Target, a DUF2288 domain-containing protein: MSQDLKQELTDMLAPADWAWISPHANRGAVVVVDPQLDLVEVGMAIATDNTAAVNHWIAEALITKPSPLQLEVWDQAAKKQFQSLIVQPFVLVQEAPVHEN

Starting antibody Fv, numbered sequentially along each chain: VH: QVQLVQSGAEVKKPGSSVKVSCKASGGTLSNYRVSWVRQAPGQGLEWMGGIKPIYGVTNYAQKFQGRVTITADESTSTAYMELSSLRSEDTAVYYCARQKPYYWLFPDDDPDGEEIWGQGTTVTVSS VL: QSALTQPASVSASPGQSITISCTGTSSDGGNLNYVSWYQQHPGKAPKLLIFDVSKRPSGVSHRFSGSKSGNTASLTISGLQAEDEADYYCASDLGNLKFVFGTGTKVTVL

A model of the two together, with the target as the first chain:
Amino acid sequence: MSQDLKQELTDMLAPADWAWISPHANRGAVVVVDPQLDLVEVGMAIATDNTAAVNHWIAEALITKPSPLQLEVWDQAAKKQFQSLIVQPFVLVQEAPVHEN
Amino acid sequence: QVQLVQSGAEVKKPGSSVKVSCKASGGTLSNYRVSWVRQAPGQGLEWMGGIKPIYGVTNYAQKFQGRVTITADESTSTAYMELSSLRSEDTAVYYCARQKPYYWLFPDDDPDGEEIWGQGTTVTVSS
Amino acid sequence: QSALTQPASVSASPGQSITISCTGTSSDGGNLNYVSWYQQHPGKAPKLLIFDVSKRPSGVSHRFSGSKSGNTASLTISGLQAEDEADYYCASDLGNLKFVFGTGTKVTVL
Repeated sequence: MSQDLKQELTDMLAPADWAWISPHANRGAVVVVDPQLDLVEVGMAIATDNTAAVNHWIAEALITKPSPLQLEVWDQAAKKQFQSLIVQPFVLVQEAPVHEN
Repeated sequence: QVQLVQSGAEVKKPGSSVKVSCKASGGTLSNYRVSWVRQAPGQGLEWMGGIKPIYGVTNYAQKFQGRVTITADESTSTAYMELSSLRSEDTAVYYCARQKPYYWLFPDDDPDGEEIWGQGTTVTVSS
Repeated sequence: QSALTQPASVSASPGQSITISCTGTSSDGGNLNYVSWYQQHPGKAPKLLIFDVSKRPSGVSHRFSGSKSGNTASLTISGLQAEDEADYYCASDLGNLKFVFGTGTKVTVL
């Protein structure tokens, strides 16, 4: 059961630009996931009602709603890329993995 | 306005099974936890198990593991609880409830914590 | 899996305040992080009074308040009224869809 769902979520990972994500943010459905977390593992915790893990991440600000500043910045960058995962009713989004500057 | 309407009262013999339905009208069950809770005459509330219908994820109280099966049909917005190998001590009122997971409510989201309960289904097990 | 322990009964006169305790069986107190409280009148389904330790659903009187200290959660009913005579249950969300109720407390208004 959990292994089948994990594979389904993994197969549903998709890149998305902000233009696609923005309407979901307007309806309050976007969850921003810190790059240090595995997006599928966060999706699994939400799907299986793992309240301890989810609430821990919320308390540590590792998953959040988009801030007003983030929305302002992203609204001016419609092609900004995210990794996305739909876990109804939420759309989980994660900025691309950290890179070396 | 969402309501949960349960199937009618049942009288069963020991050793048989019962399947109780719980239909949401005016709403959906998909993204919620649907819990089944029973209450024997003069006794407290007892959680039996739950399902998250959108993913088909279930979990059961240890006491009922192996005898209870909880399912959902999203096309009809209906959850079901089936209890097998009935005994006289299974005589109780059985409730369904649509519950929000606590993490569902980020601090600045909907603070209501609204929870919807069915009217209860009386199951009597007698020889 | 373990029941949450409540006193069997509590009574007080109209206008007084009462407190109902709810003690978890886990020594680490973890199973009380997401405590809720329910009121049940005879012949009726339970009604949610308090969730997430201390939050009230819309429409629930401010006379009901919840708190938690260590491994014990508490429901306080202030300004006791006749309609508060009912059974009260604490409950805890254990995660992974699991949920558990307390043993129940009968409140009698004298």

All structures and binding effects described here are computed, not measured.

## Step 1: VL position 95

What does VL Gly95Leu, in CDR-L3, do to the starting design?

Result: A large predicted loss. The glycine only grazes target Asp49 and Thr51, and with leucine the antibody cannot be placed reliably. There may be too little room for a side chain, or the loop may need glycine's flexibility. The starting design remains the running best.

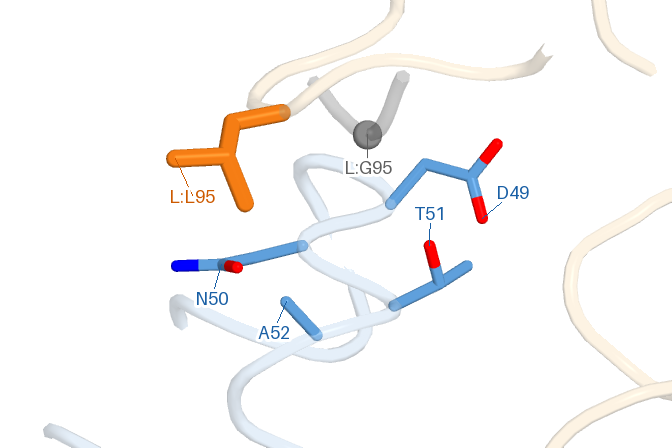
VL Gly95Leu near target Asp49 and Thr51, with the old side chain gray, the new one orange and target residues blue. These views use one predicted model apiece and draw its polar contacts as dashes; the text goes by what most predictions agree on, which may be fewer bonds.

## Step 2: VH 55 and VL 97

How does VH Tyr55Leu + VL Leu97Ser, in CDR-H2 and CDR-L3, fare?

Result: It ranks worse and is dropped. VH Tyr55 rests against target Leu5, Ala47 and Val87 and hydrogen-bonds to the backbone of target Gln88, while VL Leu97 lies against target Asp49. Smaller side chains probably give up some of this contact, though the variant's binding mode is uncertain.

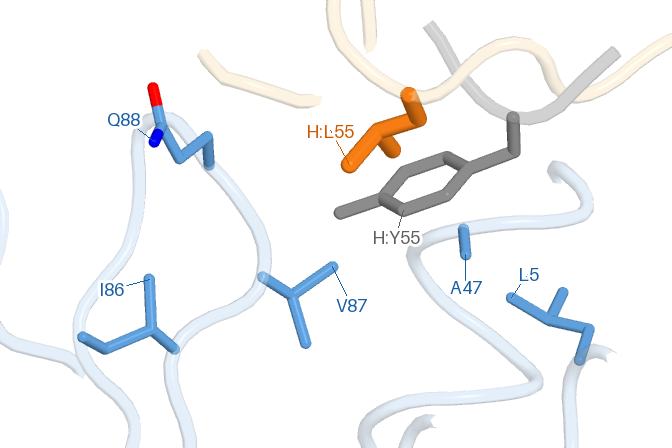
VH Tyr55Leu with target Leu5, Ala47, Val87 and Gln88.

## Step 3: VL 34 and 95

What follows from VL Tyr34Leu + VL Gly95Tyr, in CDR-L1 and CDR-L3?

Result: The predicted effect is negative, and no dependable complex emerges. VL Tyr34 touches and hydrogen-bonds to target Asn55, a bond that leucine's side chain cannot make. Replacing the glycine may also hurt, as in step 1.

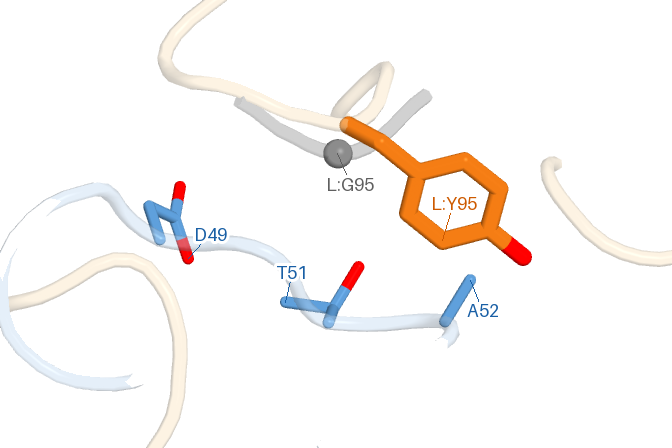
VL Gly95Tyr beside target Asp49, Thr51 and Ala52.

## Step 4: VH 99 and 104

What happens with two arginines in CDR-H3, VH Gln99Arg + VH Trp104Arg?

Result: A predicted gain, making this the running best. Neither original residue has a steady contact with the target, nor does VH Arg99, but the backbone of VH Arg104 now hydrogen-bonds to Asn55 on a target helix. Because the bond uses the backbone, the benefit may lie in how the loop sits. Neither substitution can be credited alone.

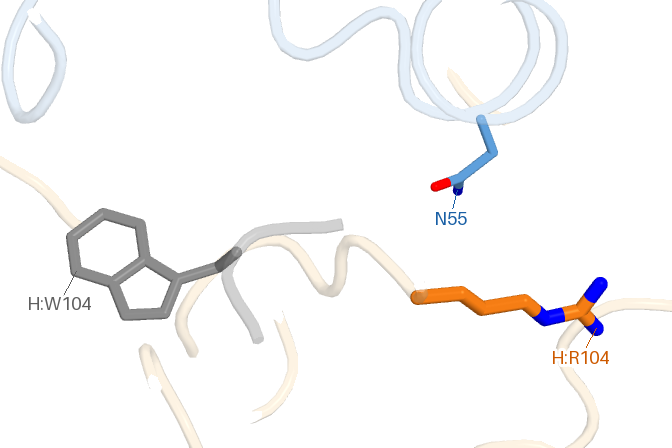
VH Trp104Arg near target Asn55, with the old binder laid onto the new pose.

## Step 5: VH position 105

Does VH Leu105Gln, in CDR-H3, make a difference?

Result: Predicted binding is essentially unchanged, so leucine stays. It sits against target Ile58 and Thr64, whereas the polar glutamine only brushes Ile58. Leucine's contacts here seem to contribute little.

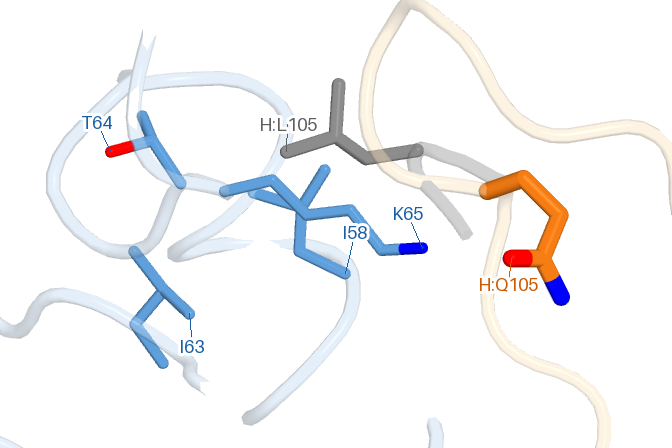
VH Leu105Gln with target Ile58, Ile63, Thr64 and Lys65.

## Step 6: VH 55 and 103

What comes of replacing two tyrosines through VH Tyr55Lys + VH Tyr103His?

Result: The modelled interaction gets much weaker, with no trustworthy placement. VH Tyr103, in CDR-H3, lies against target Thr51, Val54 and Phe90, and histidine is smaller and more polar. Lysine brings a charge to the nonpolar patch of target Leu5, Ala47 and Val87. Either mismatch could be responsible.

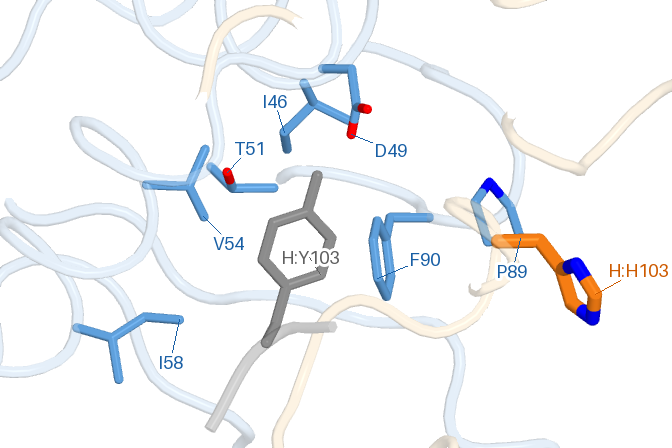
VH Tyr103His near target Thr51, Val54 and Phe90, with the variant laid onto the earlier pose.

## Step 7: VH 105 and 106

How does CDR-H3 respond to VH Leu105Ile + VH Phe106Arg?

Result: The pair is predicted to impair binding. Isoleucine keeps leucine's partners and adds target Val31, Lys65 and Phe90, which VH Phe106 previously covered. Arginine still touches target Lys65 but puts two positive charges close together. That repulsion plausibly outweighs isoleucine's wider reach.

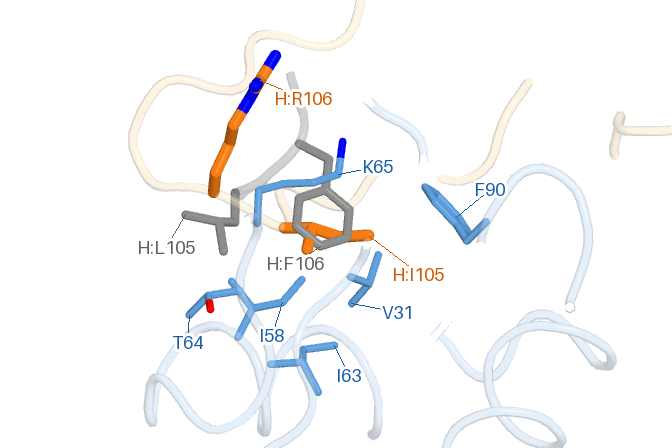
VH Leu105Ile + VH Phe106Arg with target Val31, Ile58, Lys65 and Phe90.

## Step 8: VH 52 and VL 93

What is the effect of VH Lys52Leu + VL Asp93Gly, in CDR-H2 and CDR-L3?

Result: The variant ranks far worse. VH Lys52 hydrogen-bonds to the backbone of target Ile46, and VL Asp93 to target Thr51. Neither replacement has a side chain that can do this, which may explain why the complex no longer has a clear arrangement.

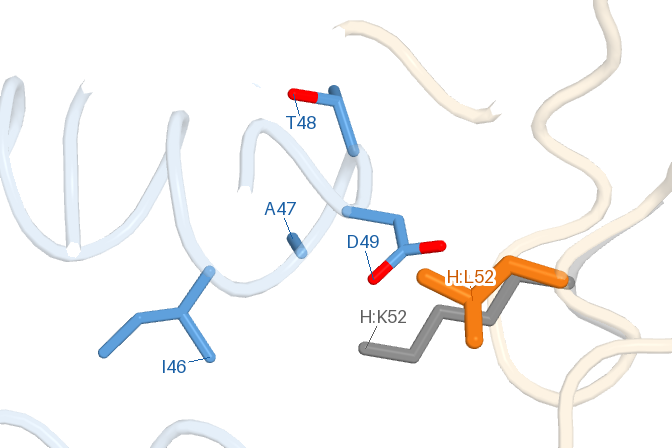
VH Lys52Leu near target Ile46 and Asp49, with the variant laid onto the earlier pose.

## Step 9: VH position 106

What does an acidic residue do in CDR-H3, as VH Phe106Glu?

Result: The modelled interaction gets stronger, and the substitution joins the running best. Phenylalanine contacts target Val31, Lys65 and Phe90, while glutamate only skims Lys65. Packing does not explain the gain. Attraction to the lysine is a reasonable inference that also fits step 7, although no salt bridge is seen.

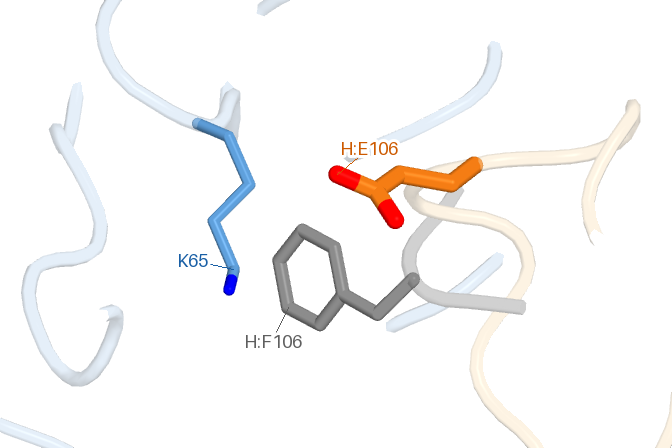
VH Phe106Glu near target Lys65, with the old binder laid onto the new pose.

## Step 10: VH 52 and 105

Where does VH Lys52Ser + VH Leu105Arg lead?

Result: To a large predicted loss and an unresolved binding mode. In the running best, VH Lys52 forms a salt bridge with target Asp49 as well as its bond to target Ile46. Serine is uncharged and probably too short to stand in. Arginine replaces a leucine that touches target Ile58, Thr64 and Lys65, so repulsion from that lysine may add to the cost.

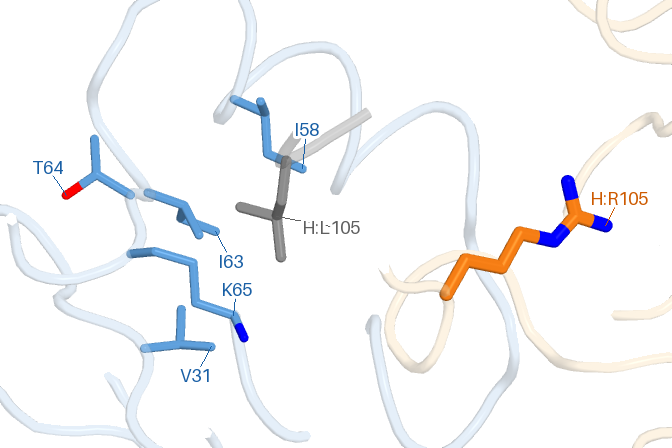
VH Leu105Arg near target Ile58, Thr64 and Lys65, with the variant laid onto the earlier pose.

## Step 11: VH position 55

What does VH Tyr55Leu do on its own?

Result: Its predicted effect is strongly negative. Leucine keeps target Leu5 but loses Ala47, Val87 and the bond to the Gln88 backbone. Elsewhere, VH Tyr102 and VH Arg104 lose their backbone bonds to target Asn55. New contacts, including a hydrogen bond from VH Tyr103 to target Asp49, do not compensate. VH Tyr55 appears to help seat CDR-H3 as well as its own loop.

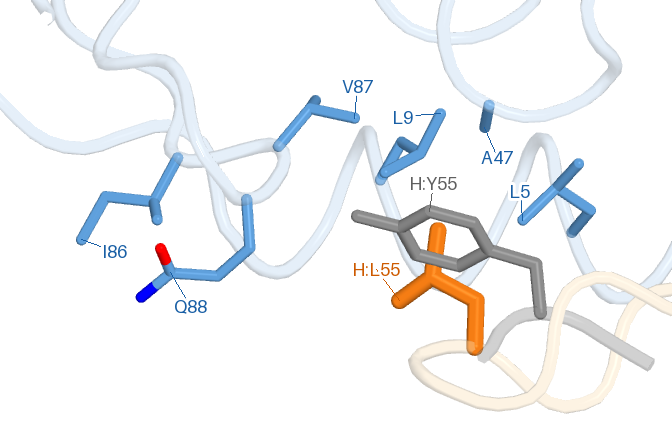
VH Tyr55Leu among target Leu5, Leu9, Ala47, Val87 and Gln88.

## Step 12: VH 31 and 55

And with a CDR-H1 substitution alongside, as VH Asn31Leu + VH Tyr55Leu?

Result: This ranks far worse than the running best and cannot be positioned with confidence. VH Asn31 has only a glancing contact with target Gln88. Given step 11, removing the tyrosine could account for the loss by itself.

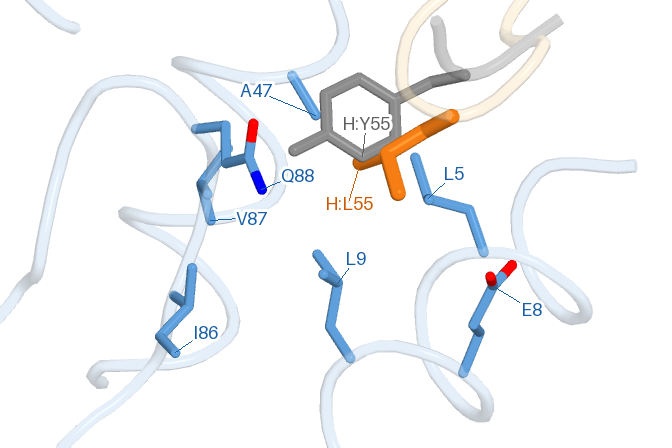
VH Tyr55Leu with target Leu5, Glu8, Ala47, Val87 and Gln88.

## Step 13: VH position 52

How does CDR-H2 take VH Lys52Pro?

Result: Proline is predicted to impair binding severely, leaving no reliable model of the complex. It can reproduce neither lysine's bond to the target Ile46 backbone nor its salt bridge with target Asp49. Its rigid ring may also distort the loop.

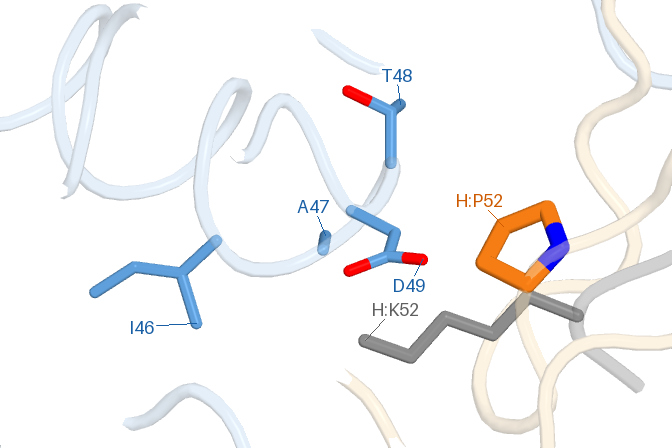
VH Lys52Pro beside target Ile46, Ala47, Thr48 and Asp49.

## Step 14: VH 101 and VL 96

What about VH Pro101Tyr + VL Asn96Leu, in CDR-H3 and CDR-L3?

Result: A predicted loss. Proline rests on target Asp49, whereas tyrosine meets target Pro89 instead. Leucine retains asparagine's backbone bond with target Asp49 and its contact with Asn50, but not its hydrogen bond to Thr48. The CDR-H3 backbone bonds to target Asn55 also disappear, and VL Asp93 comes close to the like-charged target Asp49. These shifts suggest a poorer overall fit.

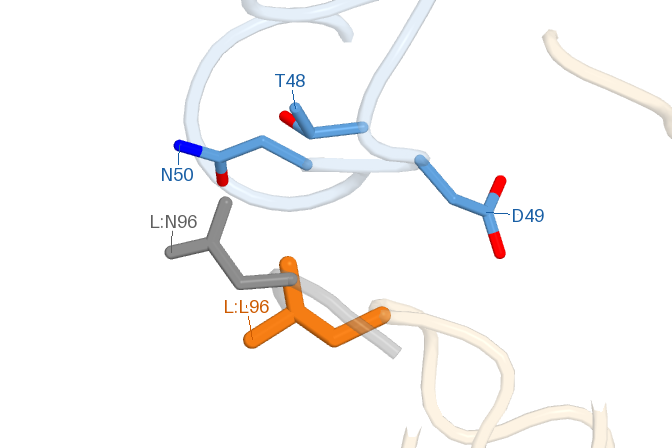
VL Asn96Leu with target Thr48, Asp49 and Asn50.

## Step 15: VH position 55

What does a smaller ring do, in VH Tyr55His?

Result: The modelled interaction becomes far weaker. Histidine preserves the contacts with target Ala47 and Val87 and the bond to the Gln88 backbone, but no longer reaches Leu5. VH Arg104 and VL Tyr34 also stop packing against target Asn55. The hydrogen bond is apparently not enough without tyrosine's larger nonpolar surface.

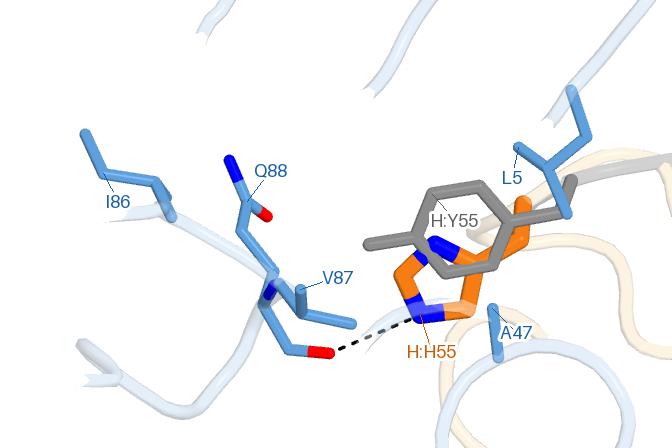
VH Tyr55His facing target Leu5, Ala47, Val87 and Gln88.

## Step 16: VH 55 and VL 93

How does the less polar pair VH Tyr55Phe + VL Asp93Val compare?

Result: It brings a large predicted loss. Phenylalanine still covers target Leu5, Ala47 and Val87 but lacks the hydroxyl that bonds to Gln88. Valine gives up the bond to target Thr51 and finds no lasting partner. VH Tyr102 also loses its bond to target Asn55, though VL Tyr34 gains one. The removed polar groups probably matter, but their shares cannot be separated.

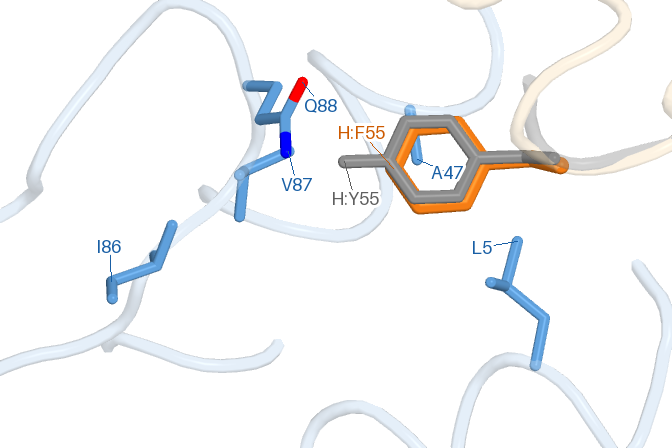
VH Tyr55Phe facing target Leu5, Ala47, Val87 and Gln88.

## Step 17: VH 105 and VL 96

What changes with VH Leu105Phe + VL Asn96Thr?

Result: The pair is predicted to improve binding and is carried forward. Phenylalanine keeps target Ile58, Thr64 and Lys65 and extends to the hydrophobic Val31, Ile63 and Phe90, recovering surface vacated in step 9. Threonine holds the backbone bond with target Asp49 while losing the contacts with Thr48 and Asn50. The ring's broader packing is the likelier cause, although neither substitution is tested alone.

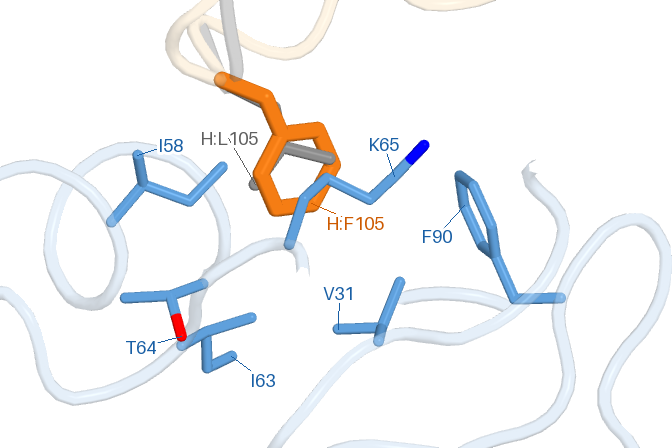
VH Leu105Phe among target Val31, Ile58, Ile63, Thr64, Lys65 and Phe90.

## Step 18: VL 55 and 96

What effect does VL Lys55Ile + VL Thr96Pro have, in CDR-L2 and CDR-L3?

Result: It ranks worse and is not kept. VL position 55 has no consistent target contact with either residue. Proline touches target Asn50, but the backbone bond with target Asp49 is gone, plausibly because proline has no amide hydrogen to donate. The salt bridge between VH Asp109 and target Lys65 is lost too.

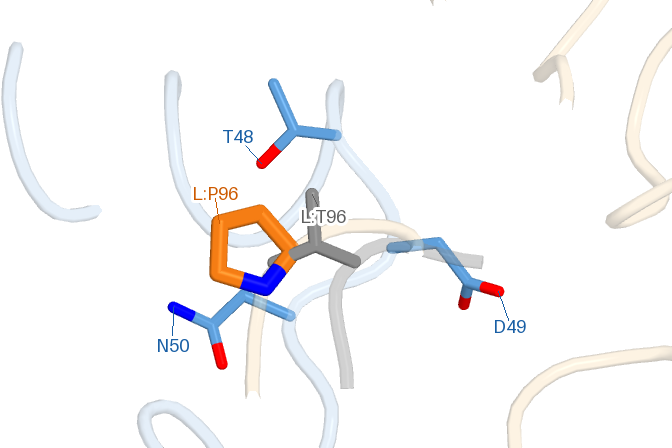
VL Thr96Pro with target Thr48, Asp49 and Asn50.

## The overall best design

The design from step 17 ranks far better than the start, and its interface is predicted with confidence. It carries VH Gln99Arg + VH Trp104Arg + VH Leu105Phe + VH Phe106Glu + VL Asn96Thr.

Final sequence: VH: QVQLVQSGAEVKKPGSSVKVSCKASGGTLSNYRVSWVRQAPGQGLEWMGGIKPIYGVTNYAQKFQGRVTITADESTSTAYMELSSLRSEDTAVYYCARRKPYYRFEPDDDPDGEEIWGQGTTVTVSS VL: QSALTQPASVSASPGQSITISCTGTSSDGGNLNYVSWYQQHPGKAPKLLIFDVSKRPSGVSHRFSGSKSGNTASLTISGLQAEDEADYYCASDLGTLKFVFGTGTKVTVL

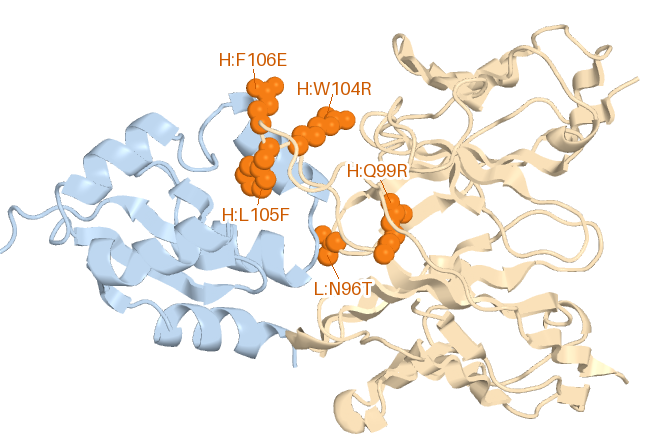
The whole final complex, with the target pale blue, the binder pale orange and side chains that differ from the start as orange spheres.

## What this target wants

In CDR-H2, the predictions favor tyrosine at VH 55, which both covers target Leu5, Ala47 and Val87 and bonds to the Gln88 backbone. They also favor lysine at VH 52, whose long, charged side chain reaches the target Ile46 backbone and Asp49. Every variant that replaces either residue ranks worse.

In CDR-H3, they favor glutamate at VH 106, near target Lys65, which also pairs with VH Asp109. Aromatic rings at VH 103 and 105 appear to suit the hydrophobic surface around target Val54, Ile58 and Phe90, though that evidence comes from paired substitutions. The best design also bonds to target Asn55 through the backbone at VH 102 and 104.

In CDR-L3, the predictions favor glycine at VL 95 and, less certainly, an aspartate at VL 93 that bonds to target Thr51. VL 96 accepts asparagine or threonine, both of which keep the backbone bond with target Asp49.

They argue against bulk at VL 95, proline at VH 52 or VL 96, positive charge beside target Lys65, and exchanging the interface's hydrogen-bonding side chains for purely nonpolar ones.